# Reading a nanobody interface on dihydroxyacetone kinase

The surface to be covered is a patch of helices and adjoining loops on dihydroxyacetone kinase from Pararhizobium antarcticum, largely nonpolar at its center with charged residues around it. The binder is a 117-residue nanobody. All structures and outcomes here are computed predictions, and real binding may differ.

Target sequence: MPVLVRIGPVIAACCADIARHADRLNRLDGAIGDGDHGTNMQRGCEALLAESQRLEALPLAQSLAEAGRILVMTIGGAAGPLYGTLLMELGRAMSETSGTDDFPTAFAHAVNAVARRGKSGTGDKTLLDVLFPLSDLLAADNKFETTPAKVAALAEMTVAMRARRGRASFLGERSIGHMDPGAASCALLVAAVCREINGGRRA

Starting nanobody: EVQLVESGGGLVQPGGSLRLSCAASGGTSSRDNTGWFRQAPGKEREFVAAILASVDVTAYADSVKGRFTISADNSKNTAYLQMNSLKPEDTAVYYCAKTRPSGQIDWGQGTLVTVSS

Predicted complex (target, then binder):
């Protein structure tokens, strides 16, 4: 576990990647949705950036929970509540004291909360197609250096899936052949976090 | 052109086991992702399991997690789905698919699995 990870640089890296890929995320969303996923994610990123100094002054668990609340208020659409729930529940689980609380366990709790909020699981063509396998990888103590490639591959696997949730579900079979925009943004965010953790270690 | 041939389907009693194979030929790479999907009568095709061989990652649908195991033998260009503790709701035509980084998907013709009590 990286000891020196600061949430401010992580927020900045995540938001830079979302901004760099926002047009692509909108195009993915346009194929099976309403074409604004990248724009929505940028809006949440800008709100987090504006609060970055305040968030960094908080203990990590509290900063994650507060970041999640900011995302609920600012991303709009289905993505806001899902990413917000992920961060709020992760922060909540990490702040609790117990002999079994560690990051992989806290992350698994947060992913299950997202699944309950979105009423979805692996195979439904959502960001959970990245989050559930990622949770299993973390529980198995997989190296975070290879995690960016793994989550990118998980997002690509959603191409073969039929959408069973959200606006894309109205397309039925026609949703097959297009990567899920939520899985794509999730993979970008995870990769950015992993790179910051690796960069902190190498520095 | 990629050809995928599934085999190993059949009739089995509840609680039984089957092992499906997906043999690939033509233009395939050990870096391609392989997935298993199924379609029960009157139902939509659904995801079952995937193996992302280039990064050594597996993923499972909730309904099969703990009962099914996906694996691959790259020397034979074959992926396997070991299905244990089979239930009547597992009855379906099972399809394998290979997904390329380009987004192209190659599908097999399917193999029927019937679990009857």
């Amino acid at each position: 576990m990286p000891v020196l990870v600061r949430i401010g640089p992580v927020i900045a890296a995540c938001c830079a990647d979302i901004a760099r890929h926002a047009d692509r995320l909108n195009r993915l969303d346009g194929a099976i949705g309403d074409g604004d996923h990248g724009t929505n994610m940028q809006r949440g990123c800008e709100a987090l950036l504006a609060e970055s100094q305040r968030l960094e002054a908080l203990p990590l668990a509290q900063s994650l929970a507060e970041a999640g609340r900011i995302l609920v208020m600012t991303i709009g659409g289905a993505a806001g509540p899902l990413y917000g729930t992920l961060l709020m529940e992760l922060g909540r689980a990490m702040s609790e004291t117990s002999g079994t609380d560690d990051f992989p366990t806290a992350f698994a709790h947060a992913v299950n909360a997202v699944a309950r909020r979105g009423k979805s699981g692996t195979g439904d063509k959502t960001l959970l197609d990245v989050l559930f396998p990622l949770s299993d990888l973390l529980a198995a103590d997989n190296k975070f250096e290879t995690t960016p490639a793994k989550v990118a591959a998980l997002a690509e696997m959603t191409v073969a899936m039929r959408a069973r949730r959200g606006r894309a579900s109205f397309l039925g079979e026609r949703s097959i052949g297009h990567m899920d925009p939520g899985a794509a943004s999730c993979a970008l965010l995870v990769a950015a976090v992993c790179r910051e953790i690796n960069g902190g270690r190498r520095a | 052109e990629v050809q995928l041939v599934e085999s190993g389907g059949g009739l089995v009693q509840p609680g039984g086991s089957l092992r499906l194979s997906c043999a690939a030929s033509g233009g395939t790479s050990s870096r391609d992702n392989t997935g298993w999907f199924r379609q029960a009568p009157g139902k939509e095709r659904e995801f079952v399991a995937a193996i992302l061989a280039s990064v050594d990652v597996t993923a499972y649908a909730d309904s099969v997690k703990g009962r099914f195991t996906i694996s691959a033998d790259n020397s034979k260009n074959t992926a396997y789905l070991q299905m244990n503790s089979l239930k009547p709701e597992d009855t379906a035509v099972y399809y394998c698919a290979k997904t390329r980084p380009s987004g192209q998907i190659d599908w097999g013709q399917g193999t029927l699995v019937t679990v009857s009590s």

Numbering runs sequentially along each chain, not by an antibody scheme. At the start, the binder's framework residues Phe37 and Phe47 flank the target's Met161, while its Glu44, Arg45 and Lys65 form salt bridges with the target's Arg162, Glu173 and Asp136. CDR2 lies along the target helix bearing Met157. Each round mutates the baseline, the best design so far.

## Round 1: G35D+T58M

Gly35 in CDR1 grazes the target's Met157, and Thr58 in CDR2 has no steady contact. What happens when both grow?

Result: The variant ranks far lower, with no reliable pose. A carboxylate may fit poorly beside methionine, but either mutation could be responsible.

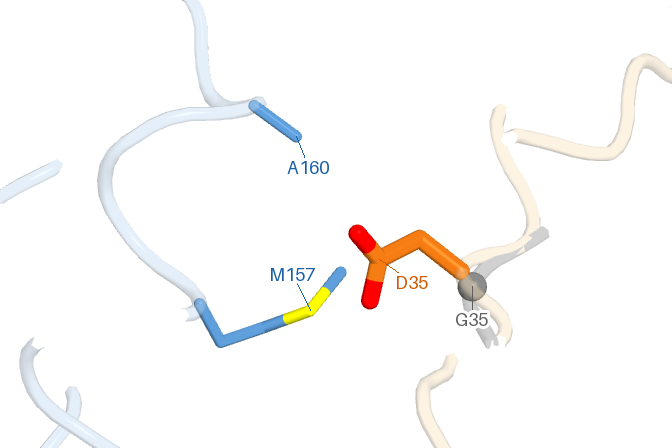
G35D, laid onto the earlier pose near Met157 and Ala160, with the old side chain gray, the new one orange and target residues blue. Here and below, any dashes link polar atoms that lie close in one sampled model; some don't hold up in repeat predictions, and the text doesn't count them.

## Round 2: A50N+I105V

Ala50 in CDR2 rests on the target's Met157, and Ile105 in CDR3 on its Val159 and Ala160. How do an amide and a shorter branch fare?

Result: The pair is predicted to be helpful and becomes the baseline. Asn50 keeps Met157, which the binder's Asn33 now also touches, while Val105 keeps only Ala160. The binder's Leu52 loses Leu154 and Met157, and its Val57 loses Leu137. These shifts do not clearly explain the gain, and neither mutation can be credited alone.

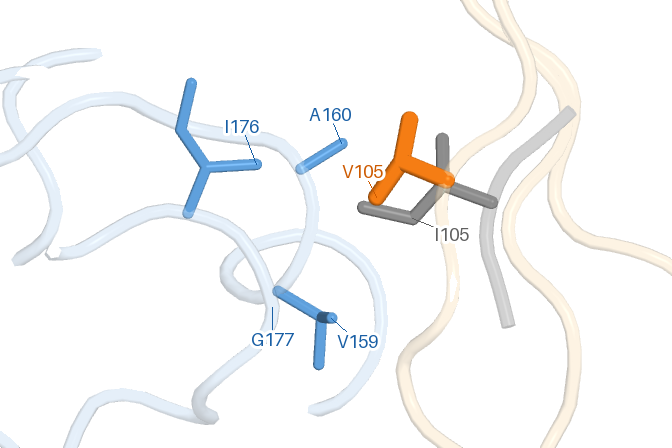
I105V beside the target's Val159, Ala160, Ile176 and Gly177.

## Round 3: I51L+G103E

Ile51 in CDR2 makes no steady contact, and Gly103 in CDR3 brushes the target's Val159 and Gly177. What do an isomer swap and a new acid bring?

Result: Together they are computed to be unfavorable. Leu51 grazes Met157, and Glu103 lies against Val159, where its charge may go uncompensated.

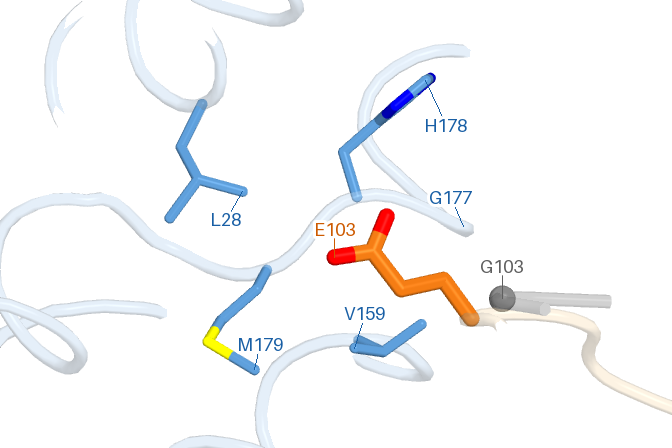
G103E near the target's Leu28, Val159 and Met179.

## Round 4: V57Y

Val57 in CDR2 sits against the target's Lys150 and Leu154. How does an aromatic ring do here?

Result: It is predicted to be very harmful, and no dependable pose emerges. Tyrosine is probably too bulky for the space against the helix.

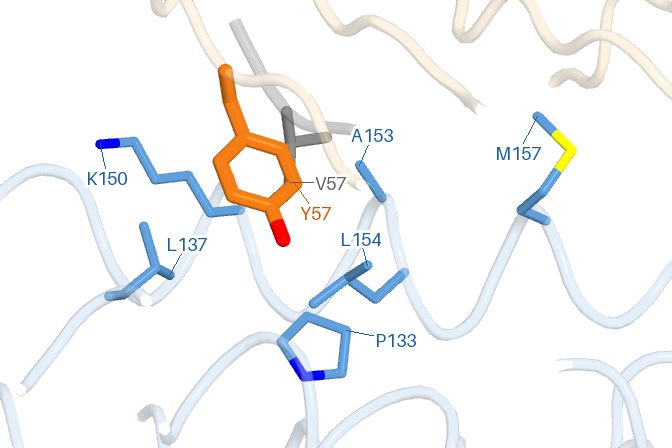
V57Y among the target's Leu137, Lys150, Leu154 and Met157.

## Round 5: N50V+D56V

In CDR2, Asn50 contacts the target's Met157 and Asp56 just reaches its Lys150. What if both become valine?

Result: Binding is predicted to weaken sharply. Val50 retains Met157 and the binder's Val57 regains Leu137, but Val56 has no steady partner and the salt bridge from the binder's Lys65 to Asp136 disappears. Removing polar groups may shift the loop.

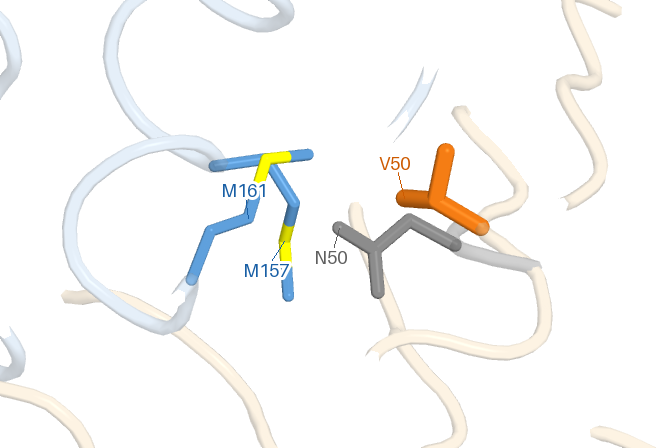
N50V beside the target's Met157 and Met161.

## Round 6: V105T

Val105 rests on the target's Ala160. Does swapping a methyl for a hydroxyl matter?

Result: The design ranks lower. Thr105 only skims Ala160, suggesting that this spot prefers a nonpolar partner.

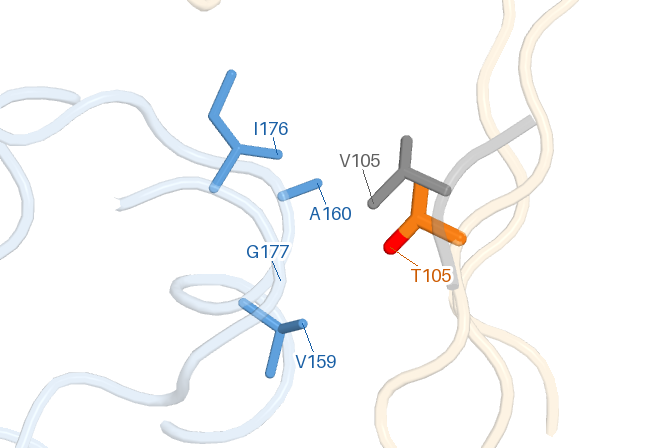
V105T near the target's Val159 and Ala160.

## Round 7: I51P+D56N

Ile51 has no steady target contact, and Asp56 only brushes the target's Lys150. What follows from a proline and a neutral amide?

Result: The combination is computed to be highly unfavorable. Neither new residue holds a contact. The binder's Leu52 and Val57 shift toward the target's Leu137, and the Lys65 salt bridge is lost. Either proline's rigidity or the missing charge could rearrange CDR2.

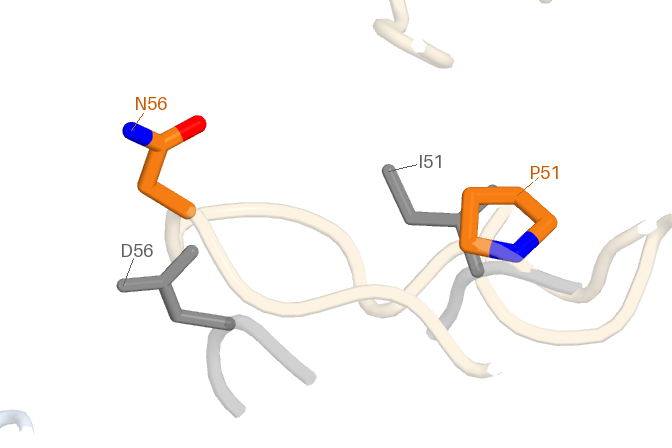
I51P+D56N, with the old binder laid onto the new pose and no target residue close enough to draw.

## Round 8: G103Y

Gly103 lies at the margin of the target's Val159 and Gly177. What does tyrosine do in its place?

Result: It is predicted to strengthen binding and joins the baseline. Tyr103 lies against the target's Val159 and Met179 and hydrogen-bonds to its Arg24. The ring probably covers nonpolar surface that glycine leaves open.

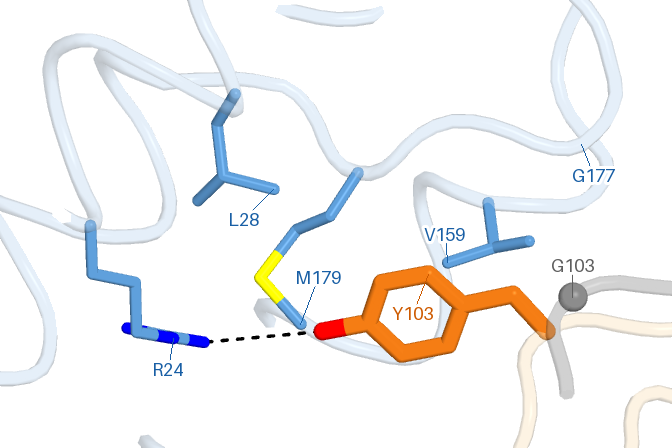
G103Y with the target's Arg24, Val159 and Met179.

## Round 9: D32S+N50A

Asp32 in CDR1 has no steady contact. Asn50 touches the target's Met157 and, in this baseline, hydrogen-bonds to its backbone. What if both shrink?

Result: This variant ranks below the baseline. Ser32 finds no partner, and Ala50 keeps the packing without the hydrogen bond. That loss may contribute, though the two mutations are not separated.

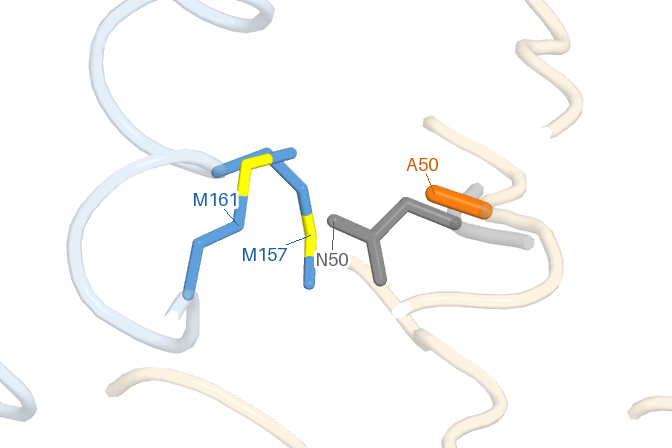
N50A next to the target's Met157 and Met161.

## Round 10: Y103V

Tyr103 engages the target's Arg24, Val159 and Met179. How does a compact hydrophobic residue compare?

Result: The design ranks much lower. Val103 merely grazes the target's Gly177 and appears too short to reach tyrosine's partners.

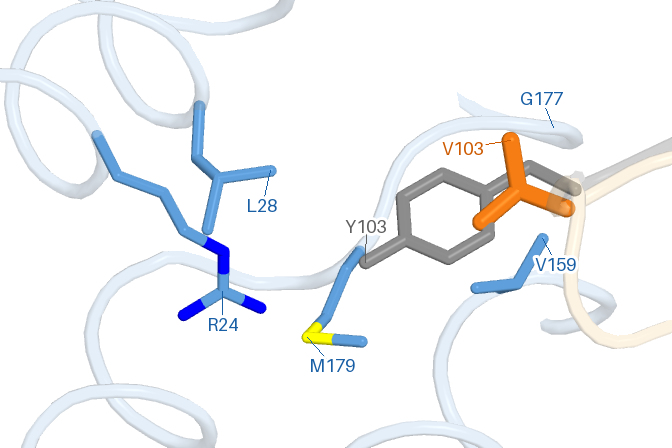
Y103V near the target's Arg24, Val159, Gly177 and Met179.

## Round 11: T99N

Thr99 in CDR3 leans on the target's Val159. What does asparagine make of that contact?

Result: The mutation is predicted to be strongly harmful, leaving the pose uncertain. Threonine's branched shape and methyl group may suit valine better than an amide does.

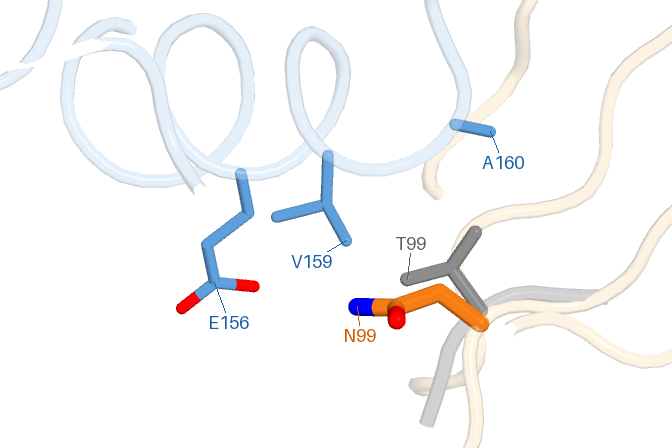
T99N, laid onto the earlier pose near the target's Glu156, Val159 and Ala160.

## Round 12: D56S

Asp56 has only glancing contact with the target's Lys150. What happens with a small, neutral serine?

Result: Predicted binding weakens greatly. Ser56 holds no contact, although the binder's Val105 picks up the target's Val159. The contacts do not explain so large a drop; aspartate may shape the loop or attract the lysine from a distance.

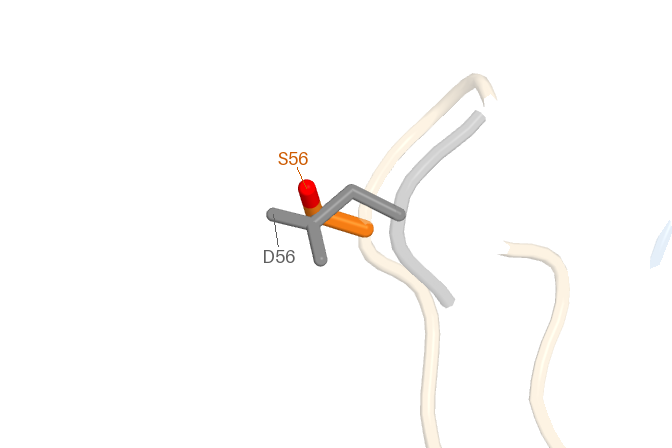
D56S, with no target residue near enough to draw.

## Round 13: Y103Q

Tyr103 combines packing on the target's Val159 and Met179 with a hydrogen bond to its Arg24. How does a flexible amide compare?

Result: Glutamine is computed to be very unfavorable. It touches Val159 and hydrogen-bonds to the Met179 backbone, but loses Arg24 and the packing on Met179. A polar bond apparently cannot replace nonpolar coverage here.

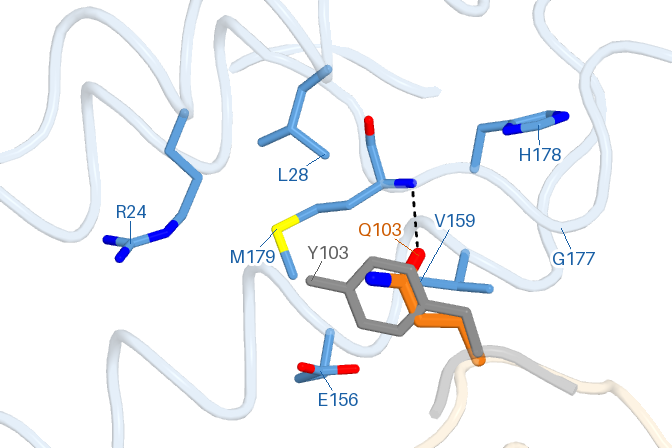
Y103Q near the target's Arg24, Val159 and Met179.

## Round 14: D56Y

Asp56 sits at the fringe of the target's Lys150. What about a large aromatic residue?

Result: It ranks far below the baseline. Tyr56 makes no steady contact. Small and large replacements both fare poorly, which points to something specific to aspartate.

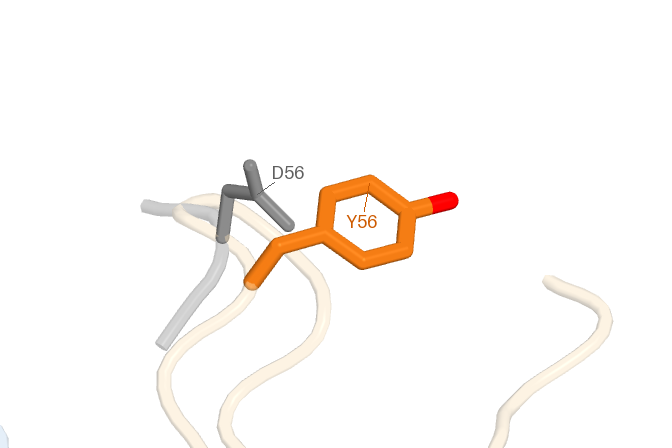
D56Y, with no target residue within drawing range.

## Round 15: N33V+N50K

Asn33 in CDR1 and Asn50 both touch the target's Met157, with Asn50 also bonded to its backbone. What do valine and lysine do there?

Result: The pair is predicted to be severely harmful, with no trustworthy pose. Burying lysine's charge could be costly, but so could losing the Asn33 amide.

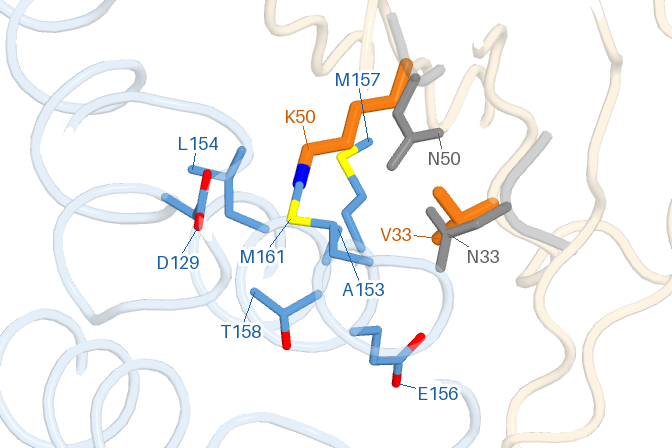
N33V+N50K around the target's Ala153, Glu156, Met157 and Met161.

## Round 16: L52R

Leu52 in CDR2 rests on the target's Ala153. How does a long, positive side chain fare?

Result: The design ranks far higher and becomes the baseline. Arg52 keeps Ala153 and forms a salt bridge with the target's Glu156. The binder's Asn33 gains a hydrogen bond to the Ala153 backbone and its Val55 touches Ala149, while Asn50 loses its hydrogen bond. Arginine likely suits this spot because its stem packs while its tip pairs with the acid.

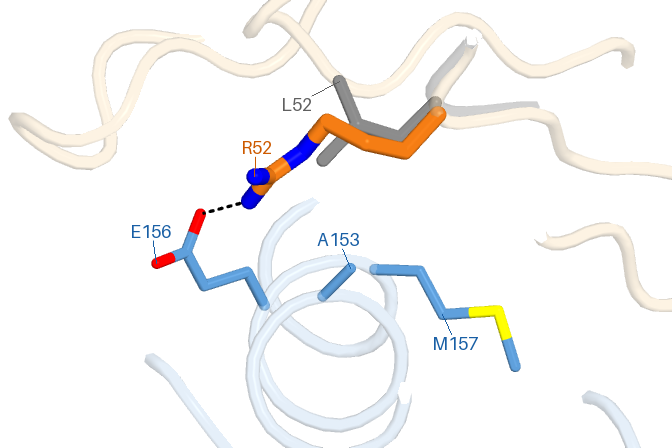
L52R with the target's Ala153, Glu156 and Met157.

## Round 17: Y103M

Tyr103 still spans the target's Arg24, Val159 and Met179. What changes with a flexible thioether?

Result: The mutation is predicted to be harmless, ranking about level, so tyrosine stays. Met103 lies against the target's Val159, His178 and Met179 without bonding to Arg24. Reach and nonpolar packing thus seem to matter more than that bond.

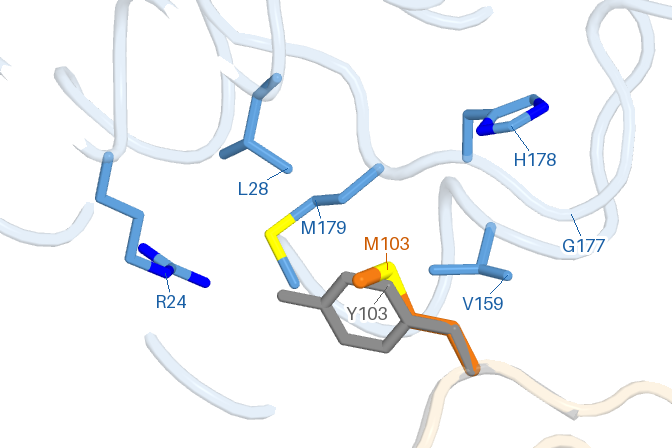
Y103M near the target's Arg24, Val159, His178 and Met179.

## What this target wants

The best design carries A50N+L52R+G103Y+I105V. It ranks far higher than the start, and its interface is predicted with confidence.

Final nanobody: EVQLVESGGGLVQPGGSLRLSCAASGGTSSRDNTGWFRQAPGKEREFVANIRASVDVTAYADSVKGRFTISADNSKNTAYLQMNSLKPEDTAVYYCAKTRPSYQVDWGQGTLVTVSS

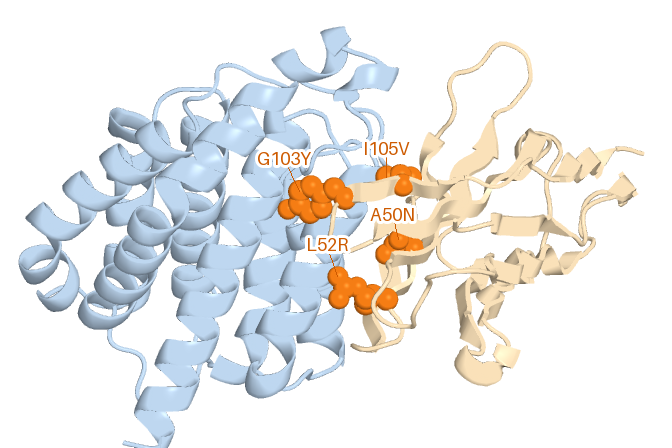
The final complex, target pale blue and binder pale orange, with side chains that differ from the start as orange spheres.

The predictions favor a close fit around the target's Met157, Ala160 and Met161, supplied by the binder's Asn33, Asn50, Ala59, Phe37 and Phe47, with nonpolar Val105 on Ala160. The binder's Arg52, Glu44 and Lys65 pair with the target's Glu156, Arg162 and Asp136. Of these residues, the phenylalanines, Ala59, Glu44 and Lys65 are never varied.

Binder position 103 does best with a long, largely nonpolar side chain, tyrosine or methionine, reaching the target's Val159 and Met179. The predictions also favor keeping compact Val57, branched Thr99 and Asp56, which in the final model makes a backbone hydrogen bond to the target's Lys150.

They argue against aromatic bulk at binder position 57, valine or glutamine at 103, added polarity at 99 or 105, and replacing Asp56. New charges near the target's Met157 and Val159 also look risky without a partner, though that evidence comes only from paired mutations.